Biochemist: The target is the IIB subunit of a bacterial mannose/fructose/sorbose family PTS system.

Target sequence: MEIVLARIDDRLIHGQVATLWAKETKCNRIIVCNDEVANDQLRKTLLIQVAPPGVKANVLTIEKAIEVYKNPKYNSFKALLLFTNPTDVLKMVEGGVDIKSVNIGGMSFKDGKKMITNAVSVDEKDIEAFKKLHEMGIELEIRKVSSDPKIDLMSKI

Starting minibinder: SEDEADEAAFDGRDDPSRRLSKEQVFGILRGIARSKDREQALRFLRMLLIALKRGYADDRRFARQLQREFGGYPLMRDFFRRLQ

A model of the two together, with the target as the first chain:
């Protein structure tokens, strides 16, 4: 597969944001990479139904997403990869998935997290994963939509 | 069995044009009505609204059936307003 975007957005496939990114990247697939969601049949079914027009959605475990990336059968995929957290991105990279840049679109505030922007909140596990990704030379940029100016995530943690 | 479901997702059986059945829609709304996680329930309702507008846009009888059974739930007020 060709990875046209790796994005963290804990709301996954939602609203006009998903449509705008699909148009910008010209993806033909949105692949939700998350073990919890892949094992939740209701969430999986609904996410498949809400894919933007002209784009197919898939929901995979991290292990399965690594397998699909390595399988030549899927070389025609222009994939937008969606994650809920940076720890899962790190697992993909450690599994041999070639991710050069990560867009951070949204990470919701919850108890135990610190807001670093209006759209992004992190805990210590998130910070550790982001630091490891950065040490690997991976760009970490915050944008809600493609027309926003990039904010360097590392300048905020 | 779970591996078979994942394999089927790439076998062309995972067609985004395939709509939820009416039975599935009722089952989903019953599950949402019993949910204790309000934020997750609202997220499911927003996704279900999109699915219904794509698969059942002109089915006013079905919309009225859903309203009749679930219209009394305050959580679903905005959902039914947008569904009509």
């Amino acid at each position: 597969m060709e990875i046209v975007l790796a994005r963290i957005d804990d709301r996954l496939i939602h609203g006009q944001v998903a449509t705008l990114w699909a148009k910008e990247t010209k993806c033909n697939r949105i692949i939700v990479c998350n073990d919890e969601v892949a094992n939740d049949q209701l969430r999986k079914t609904l996410l498949i139904q809400v894919a933007p027009p002209g784009v197919k959605a898939n929901v995979l475990t991290i292990e399965k997403a690594i397998e699909v990336y390595k399988n030549p059968k899927y070389n025609s995929f222009k994939a937008l990869l969606l994650f809920t957290n940076p720890t899962d991105v790190l697992k993909m990279v450690e599994g041999g998935v070639d991710i050069k840049s990560v867009n951070i679109g949204g990470m919701s505030f919850k108890d135990g997290k610190k807001m670093i922007t209006n759209a992004v909140s992190v805990d210590e596990k998130d910070i550790e994963a982001f630091k490891k990704l950065h040490e690997m030379g991976i760009e970490l940029e915050i944008r809600k939509v493609s027309s926003d100016p990039k904010i360097d995530l590392m300048s905020k943690i | 069995s779970e591996d078979e479901a994942d394999e089927a997702a790439f076998d062309g059986r995972d067609d985004p044009s395939r709509r939820l059945s009416k039975e599935q829609v009722f089952g989903i709304l019953r599950g949402i009505a019993r949910s204790k996680d309000r934020e997750q329930a609202l997220r499911f309702l927003r996704m279900l609204l999109i699915a219904l507008k794509r698969g059942y846009a002109d089915d006013r009888r079905f919309a009225r059936q859903l309203q009749r059974e679930f219209g009394g739930y305050p959580l679903m007020r905005d959902f039914f307003r947008r569904l009509q």

Structural biologist: All the structures and binding outcomes we discuss are computed predictions, not assay measurements.

Biochemist: What does F10→L do in the binder's first helix?

Structural biologist: It is predicted to improve binding and becomes the running best. Leucine keeps phenylalanine's contacts with target N58, V68, Y74 and F77, adding L60 and a backbone hydrogen bond to R29. Binder A9 loses a hydrogen bond, but E7 and D11 gain salt bridges to target K64 and K73, so the helix may sit better.

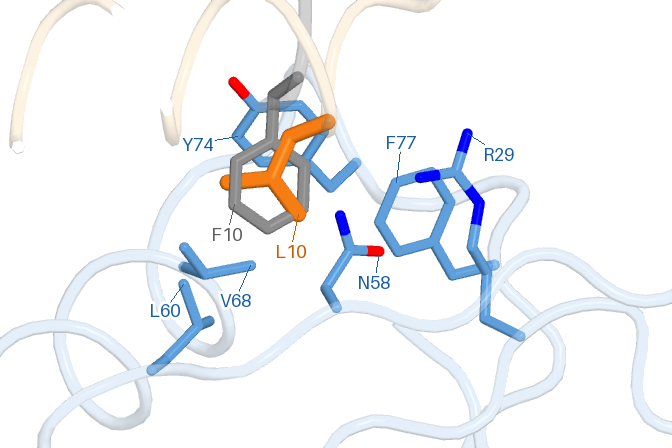
F10→L, with the old side chain gray, the new one orange, and target residues including L60, Y74 and F77 blue. These views use one predicted model apiece and draw its polar contacts as dashes; the text counts only contacts that most of the models share.

Biochemist: And D6→T, a turn earlier?

Structural biologist: The score is essentially unchanged, so aspartate stays. A hydrogen bond to target K44 replaces the salt bridge and L60 contact, apparently at little cost.

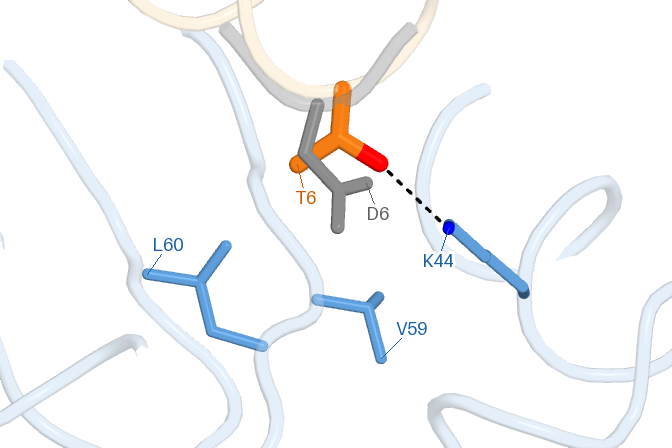
D6→T beside target K44, V59 and L60.

Biochemist: What about R54→Y in the third helix?

Structural biologist: The modelled interaction gets much weaker. Arginine hydrogen-bonds to the backbone of target Q49 and A51 and rests against V50. Tyrosine only grazes Q49, probably lacking the flexibility and multiple donors this site suits.

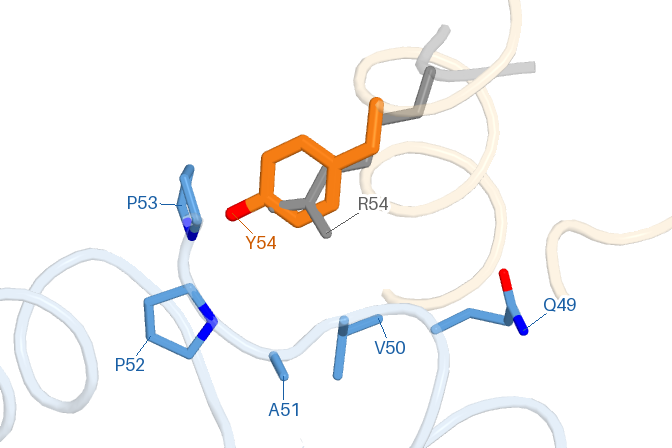
R54→Y with target Q49, V50 and A51.

Biochemist: How does the loop substitution R18→V fare?

Structural biologist: It is far inferior by the score. Both residues make a backbone hydrogen bond to target Q49, so the contacts don't explain the drop.

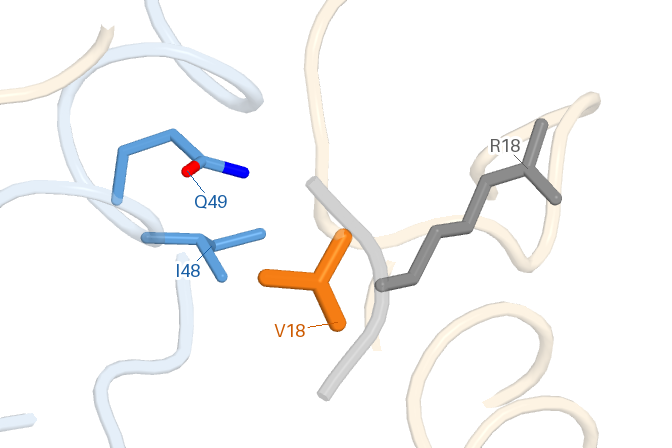
R18→V near target I48 and Q49.

Biochemist: And L48→I in the third helix?

Structural biologist: It is predicted to bind more weakly. Either isomer just brushes target L46. Isoleucine's branching near the backbone may suit the helix less well.

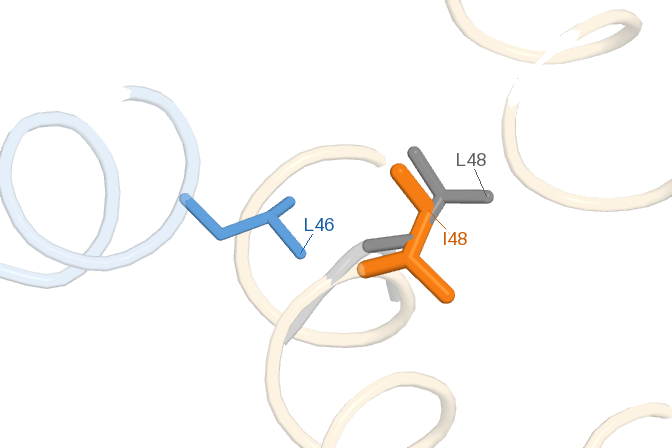
L48→I beside target L46.

Biochemist: What happens with F44→Y in that helix?

Structural biologist: Predicted binding is about level, and phenylalanine stays. Both rings lie against target L42, R43 and L46, so the hydroxyl seems tolerated, although binder R43 now approaches the like-charged target R43.

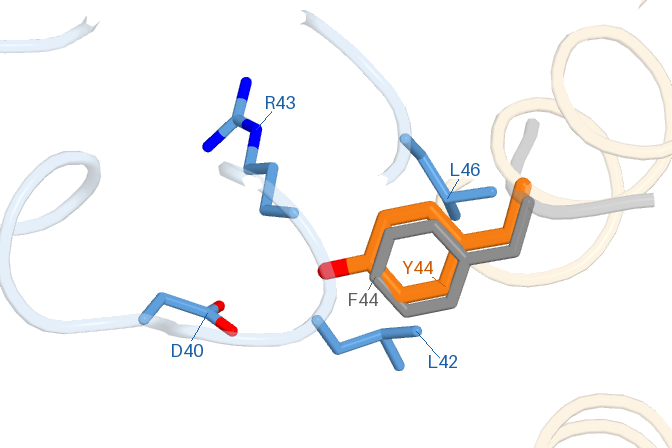
F44→Y among target L42, R43 and L46.

Biochemist: And E2→Q, near the amino terminus?

Structural biologist: The calculation has no real preference, so the running best stands. Glutamate skims target N39, and glutamine adds only glancing contacts with A38, K44 and T61.

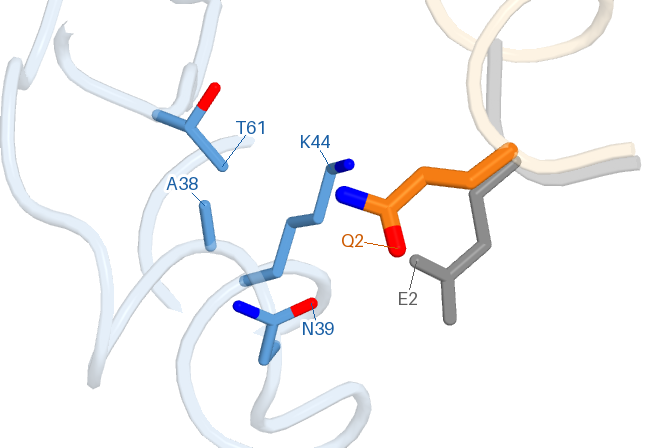
E2→Q with target A38, N39, K44 and T61.

Biochemist: What does A51→L do in the binder's third helix?

Structural biologist: It is predicted to impair binding greatly. Alanine hardly reaches target Q49, while leucine presses against Q49 and V50. Binder I50 loses its own contact with V50, which suggests crowding.

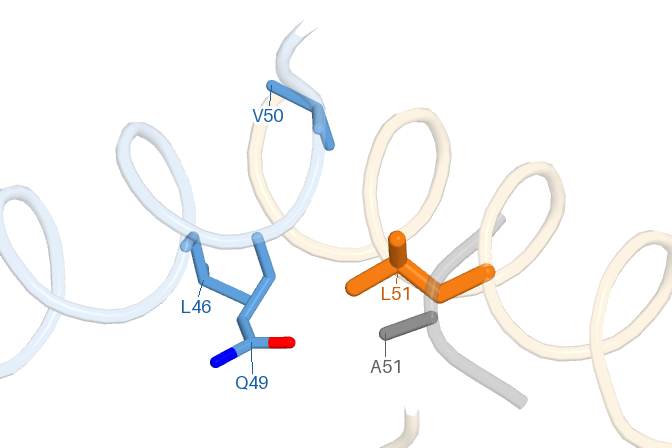
A51→L beside target L46, Q49 and V50.

Biochemist: How about S35→L, in the loop after the second helix?

Structural biologist: It is far superior by the score and is carried forward. Serine has no stable target contact, and leucine only brushes L42. Meanwhile binder E2 gains a salt bridge to target K44, and binder I28 reaches target L46, so the benefit may be largely indirect.

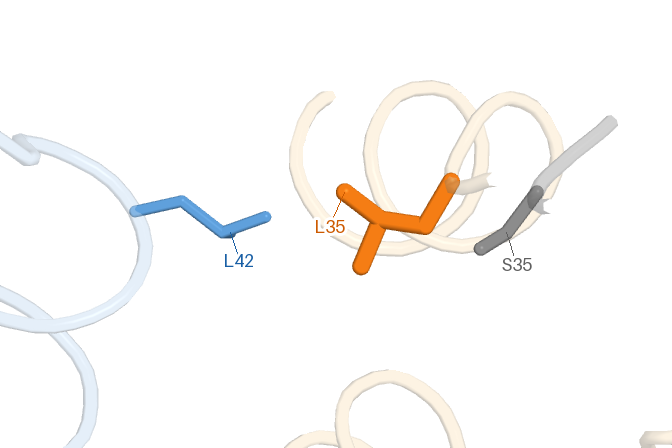
S35→L near target L42.

Biochemist: What if the next round makes L10→Q?

Structural biologist: The modelled interaction becomes far weaker. Glutamine holds none of leucine's contacts, the binder shifts, and its E2 and D6 lose their salt bridges to target K44. A polar amide presumably suits the greasy patch around target L60, V68 and F77 poorly.

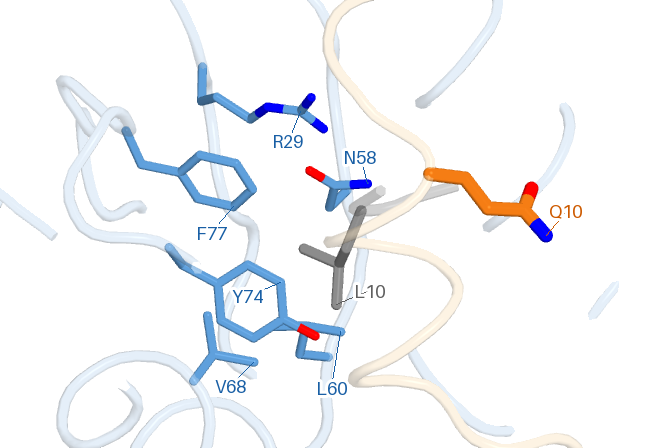
L10→Q with target L60, V68, Y74 and F77.

Biochemist: And I28→Q in the second helix?

Structural biologist: It is strongly disfavored by the calculation. Both side chains meet target L42 and L46, but those leucine side chains offer an amide no hydrogen bonds, probably making it costly to bury.

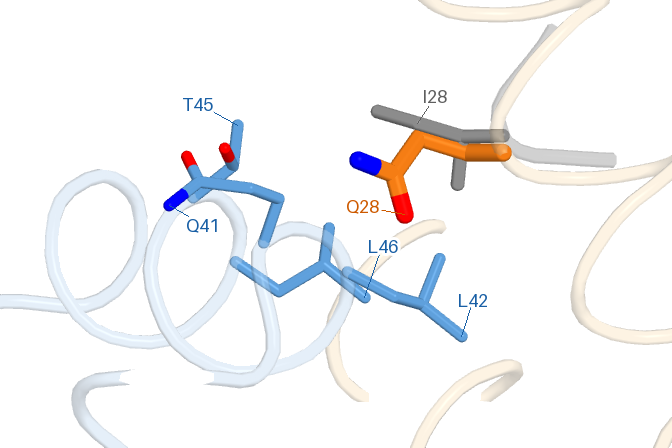
I28→Q beside target L42 and L46.

Biochemist: What comes of L20→S, in the loop before that helix?

Structural biologist: It is far inferior by the score, though the variant cannot be placed reliably, leaving its contacts uncertain. Leucine lies against target Q49, and serine may be too small to provide that support.

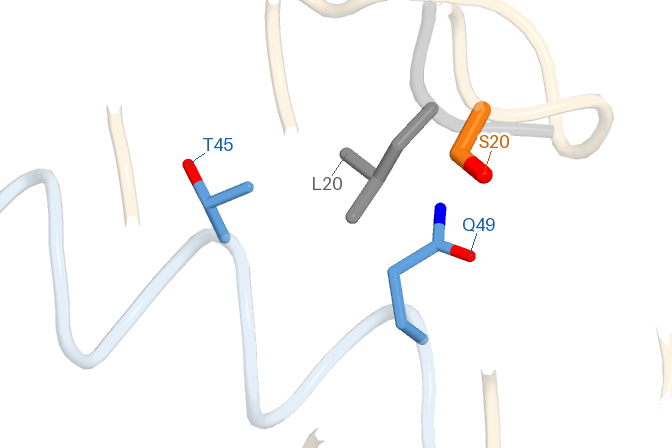
L20→S, with the variant overlaid on the earlier design's pose, near target T45 and Q49.

Biochemist: Back in the second helix, what about I28→F?

Structural biologist: It is predicted to bind much more weakly. The ring retains target L42 and L46 and adds T45, so lost contacts aren't the explanation. Taken with glutamine, it suggests that shape matters here as well as hydrophobicity.

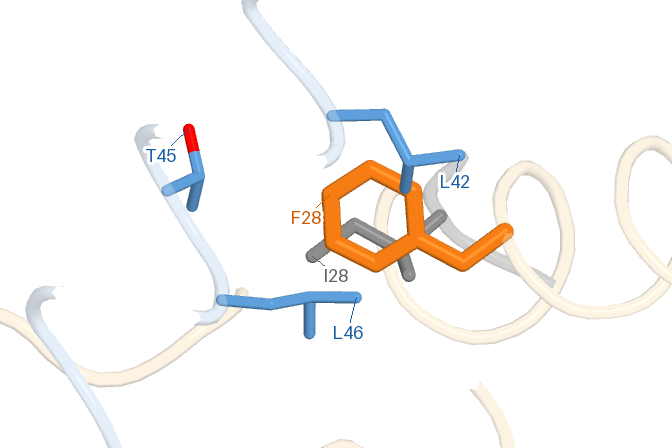
I28→F with target L42, T45 and L46.

Biochemist: How does the binder take A51→N?

Structural biologist: The calculation disfavors it heavily. In the running best, alanine now sits against target Q49. Asparagine makes only marginal contact there, and binder L48 loses target L46, perhaps because the larger residue displaces the helix.

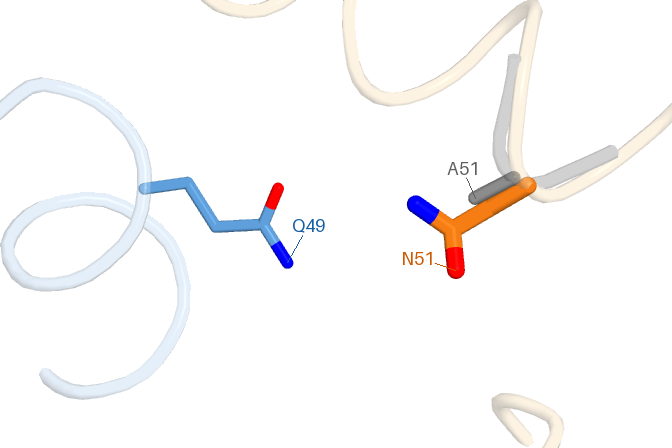
A51→N near target Q49, with the old binder overlaid on the new pose.

Biochemist: And A51→T?

Structural biologist: That is also predicted to impair binding greatly. Contact with target Q49 fades, and binder E2 loses its salt bridge to target K44. All three replacements are larger than alanine, which points to limited room.

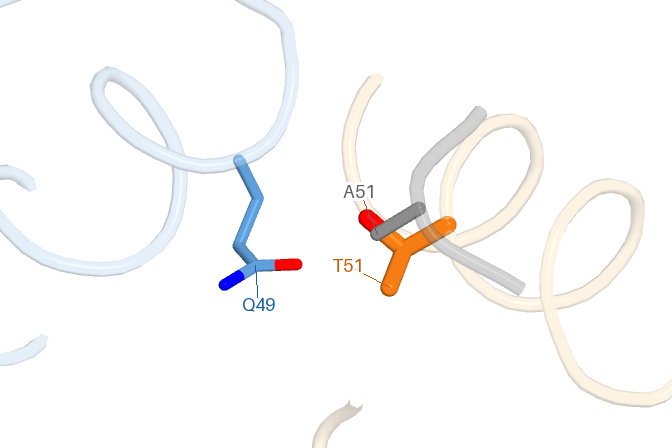
A51→T beside target Q49.

Biochemist: What does G12→N do, just past the first helix?

Structural biologist: The modelled interaction gets weaker. Glycine scarcely meets target K56, whereas asparagine leans on it and hydrogen-bonds to both K56 and R29. Those gains don't explain the result; the loop may need glycine's backbone freedom.

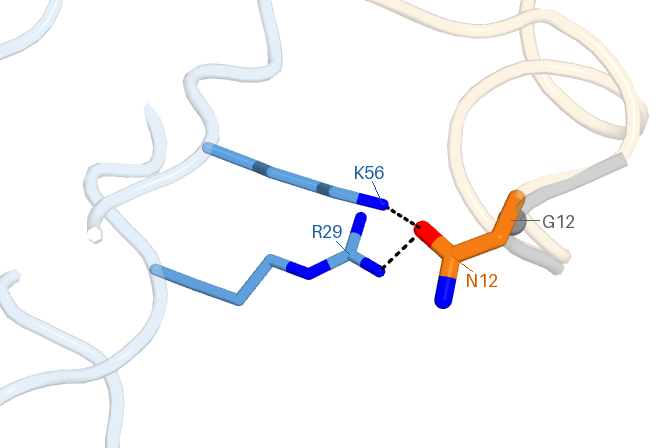
G12→N with target R29 and K56.

Biochemist: And F44→W in the third helix?

Structural biologist: It is predicted to bind far more weakly. Tryptophan keeps target R43 and L46 but trades L42 for V37 and L47. New salt bridges form elsewhere, yet binder E2, M47 and A51 lose their respective contacts with target K44, V50 and Q49. Unlike tyrosine, the double ring may be bulky enough to rearrange the interface.

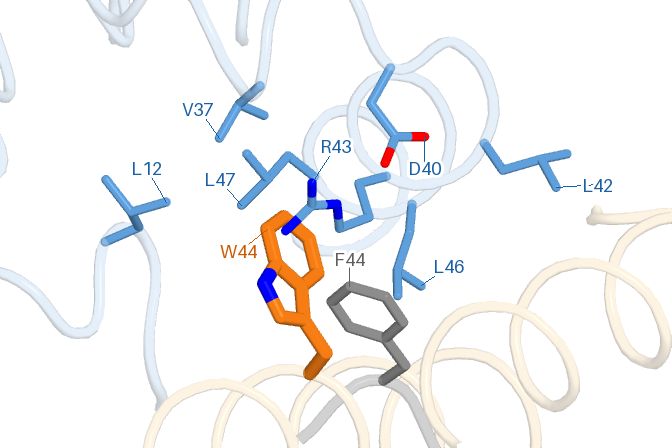
F44→W among target V37, L42, R43, L46 and L47.

Biochemist: What about E7→Q in the first helix?

Structural biologist: It is predicted to bind more tightly and becomes the running best. Glutamate forms a salt bridge with target K64 but sits near the negatively charged E67. Glutamine hydrogen-bonds to target K64 and Y74, plausibly escaping that repulsion, although binder L10 loses its backbone hydrogen bond to target R29.

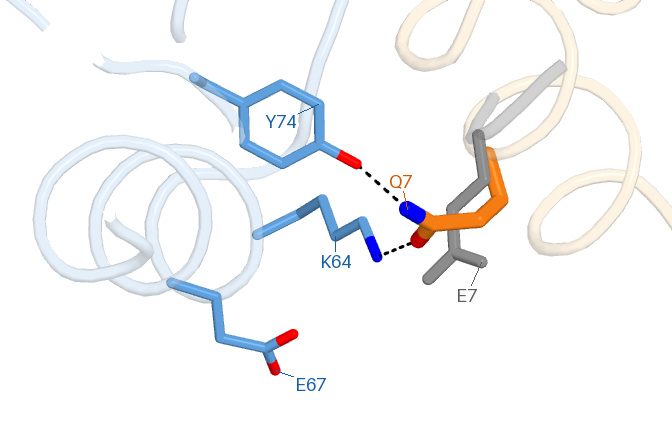
E7→Q with target K64, E67 and Y74.

Biochemist: Which design is best overall?

Structural biologist: The one carrying E7→Q/F10→L/S35→L, which is far superior to the start by the score and has a confidently predicted interface.

Its sequence: SEDEADQAALDGRDDPSRRLSKEQVFGILRGIARLKDREQALRFLRMLLIALKRGYADDRRFARQLQREFGGYPLMRDFFRRLQ

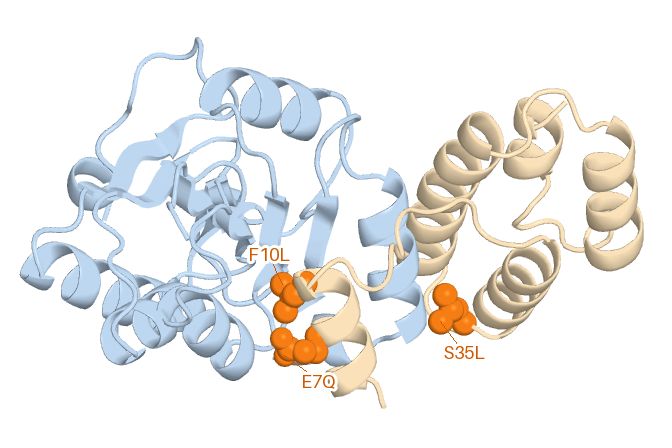
The whole complex, with the target pale blue, the binder pale orange and the E7→Q/F10→L/S35→L side chains as orange spheres.

Biochemist: So what does this target want from a binder?

Structural biologist: The predictions favor well-fitted nonpolar side chains on two patches. One, around target L60, V68, Y74 and F77, prefers leucine at binder position 10. The other, along target L42, L46, L47 and V50, takes binder I28, M47, L48 and I50, plus phenylalanine or tyrosine at 44, with L35 at its edge.

Around target Q49, they favor binder R54 for its hydrogen bonds to the backbone, a small alanine at 51, and keeping R18 and L20 in the loop. On the binder's first helix, neutral Q7 is preferred near target E67, while binder D6 and D11 pair with target lysines, though threonine serves about as well at 6.

They disfavor polar replacements at binder positions 10, 20 and 28, extra bulk at 28 and 51, tryptophan at 44, isoleucine at 48 and asparagine at 12. Added contacts alone are a poor guide, since several variants gain them and are still predicted to bind more weakly.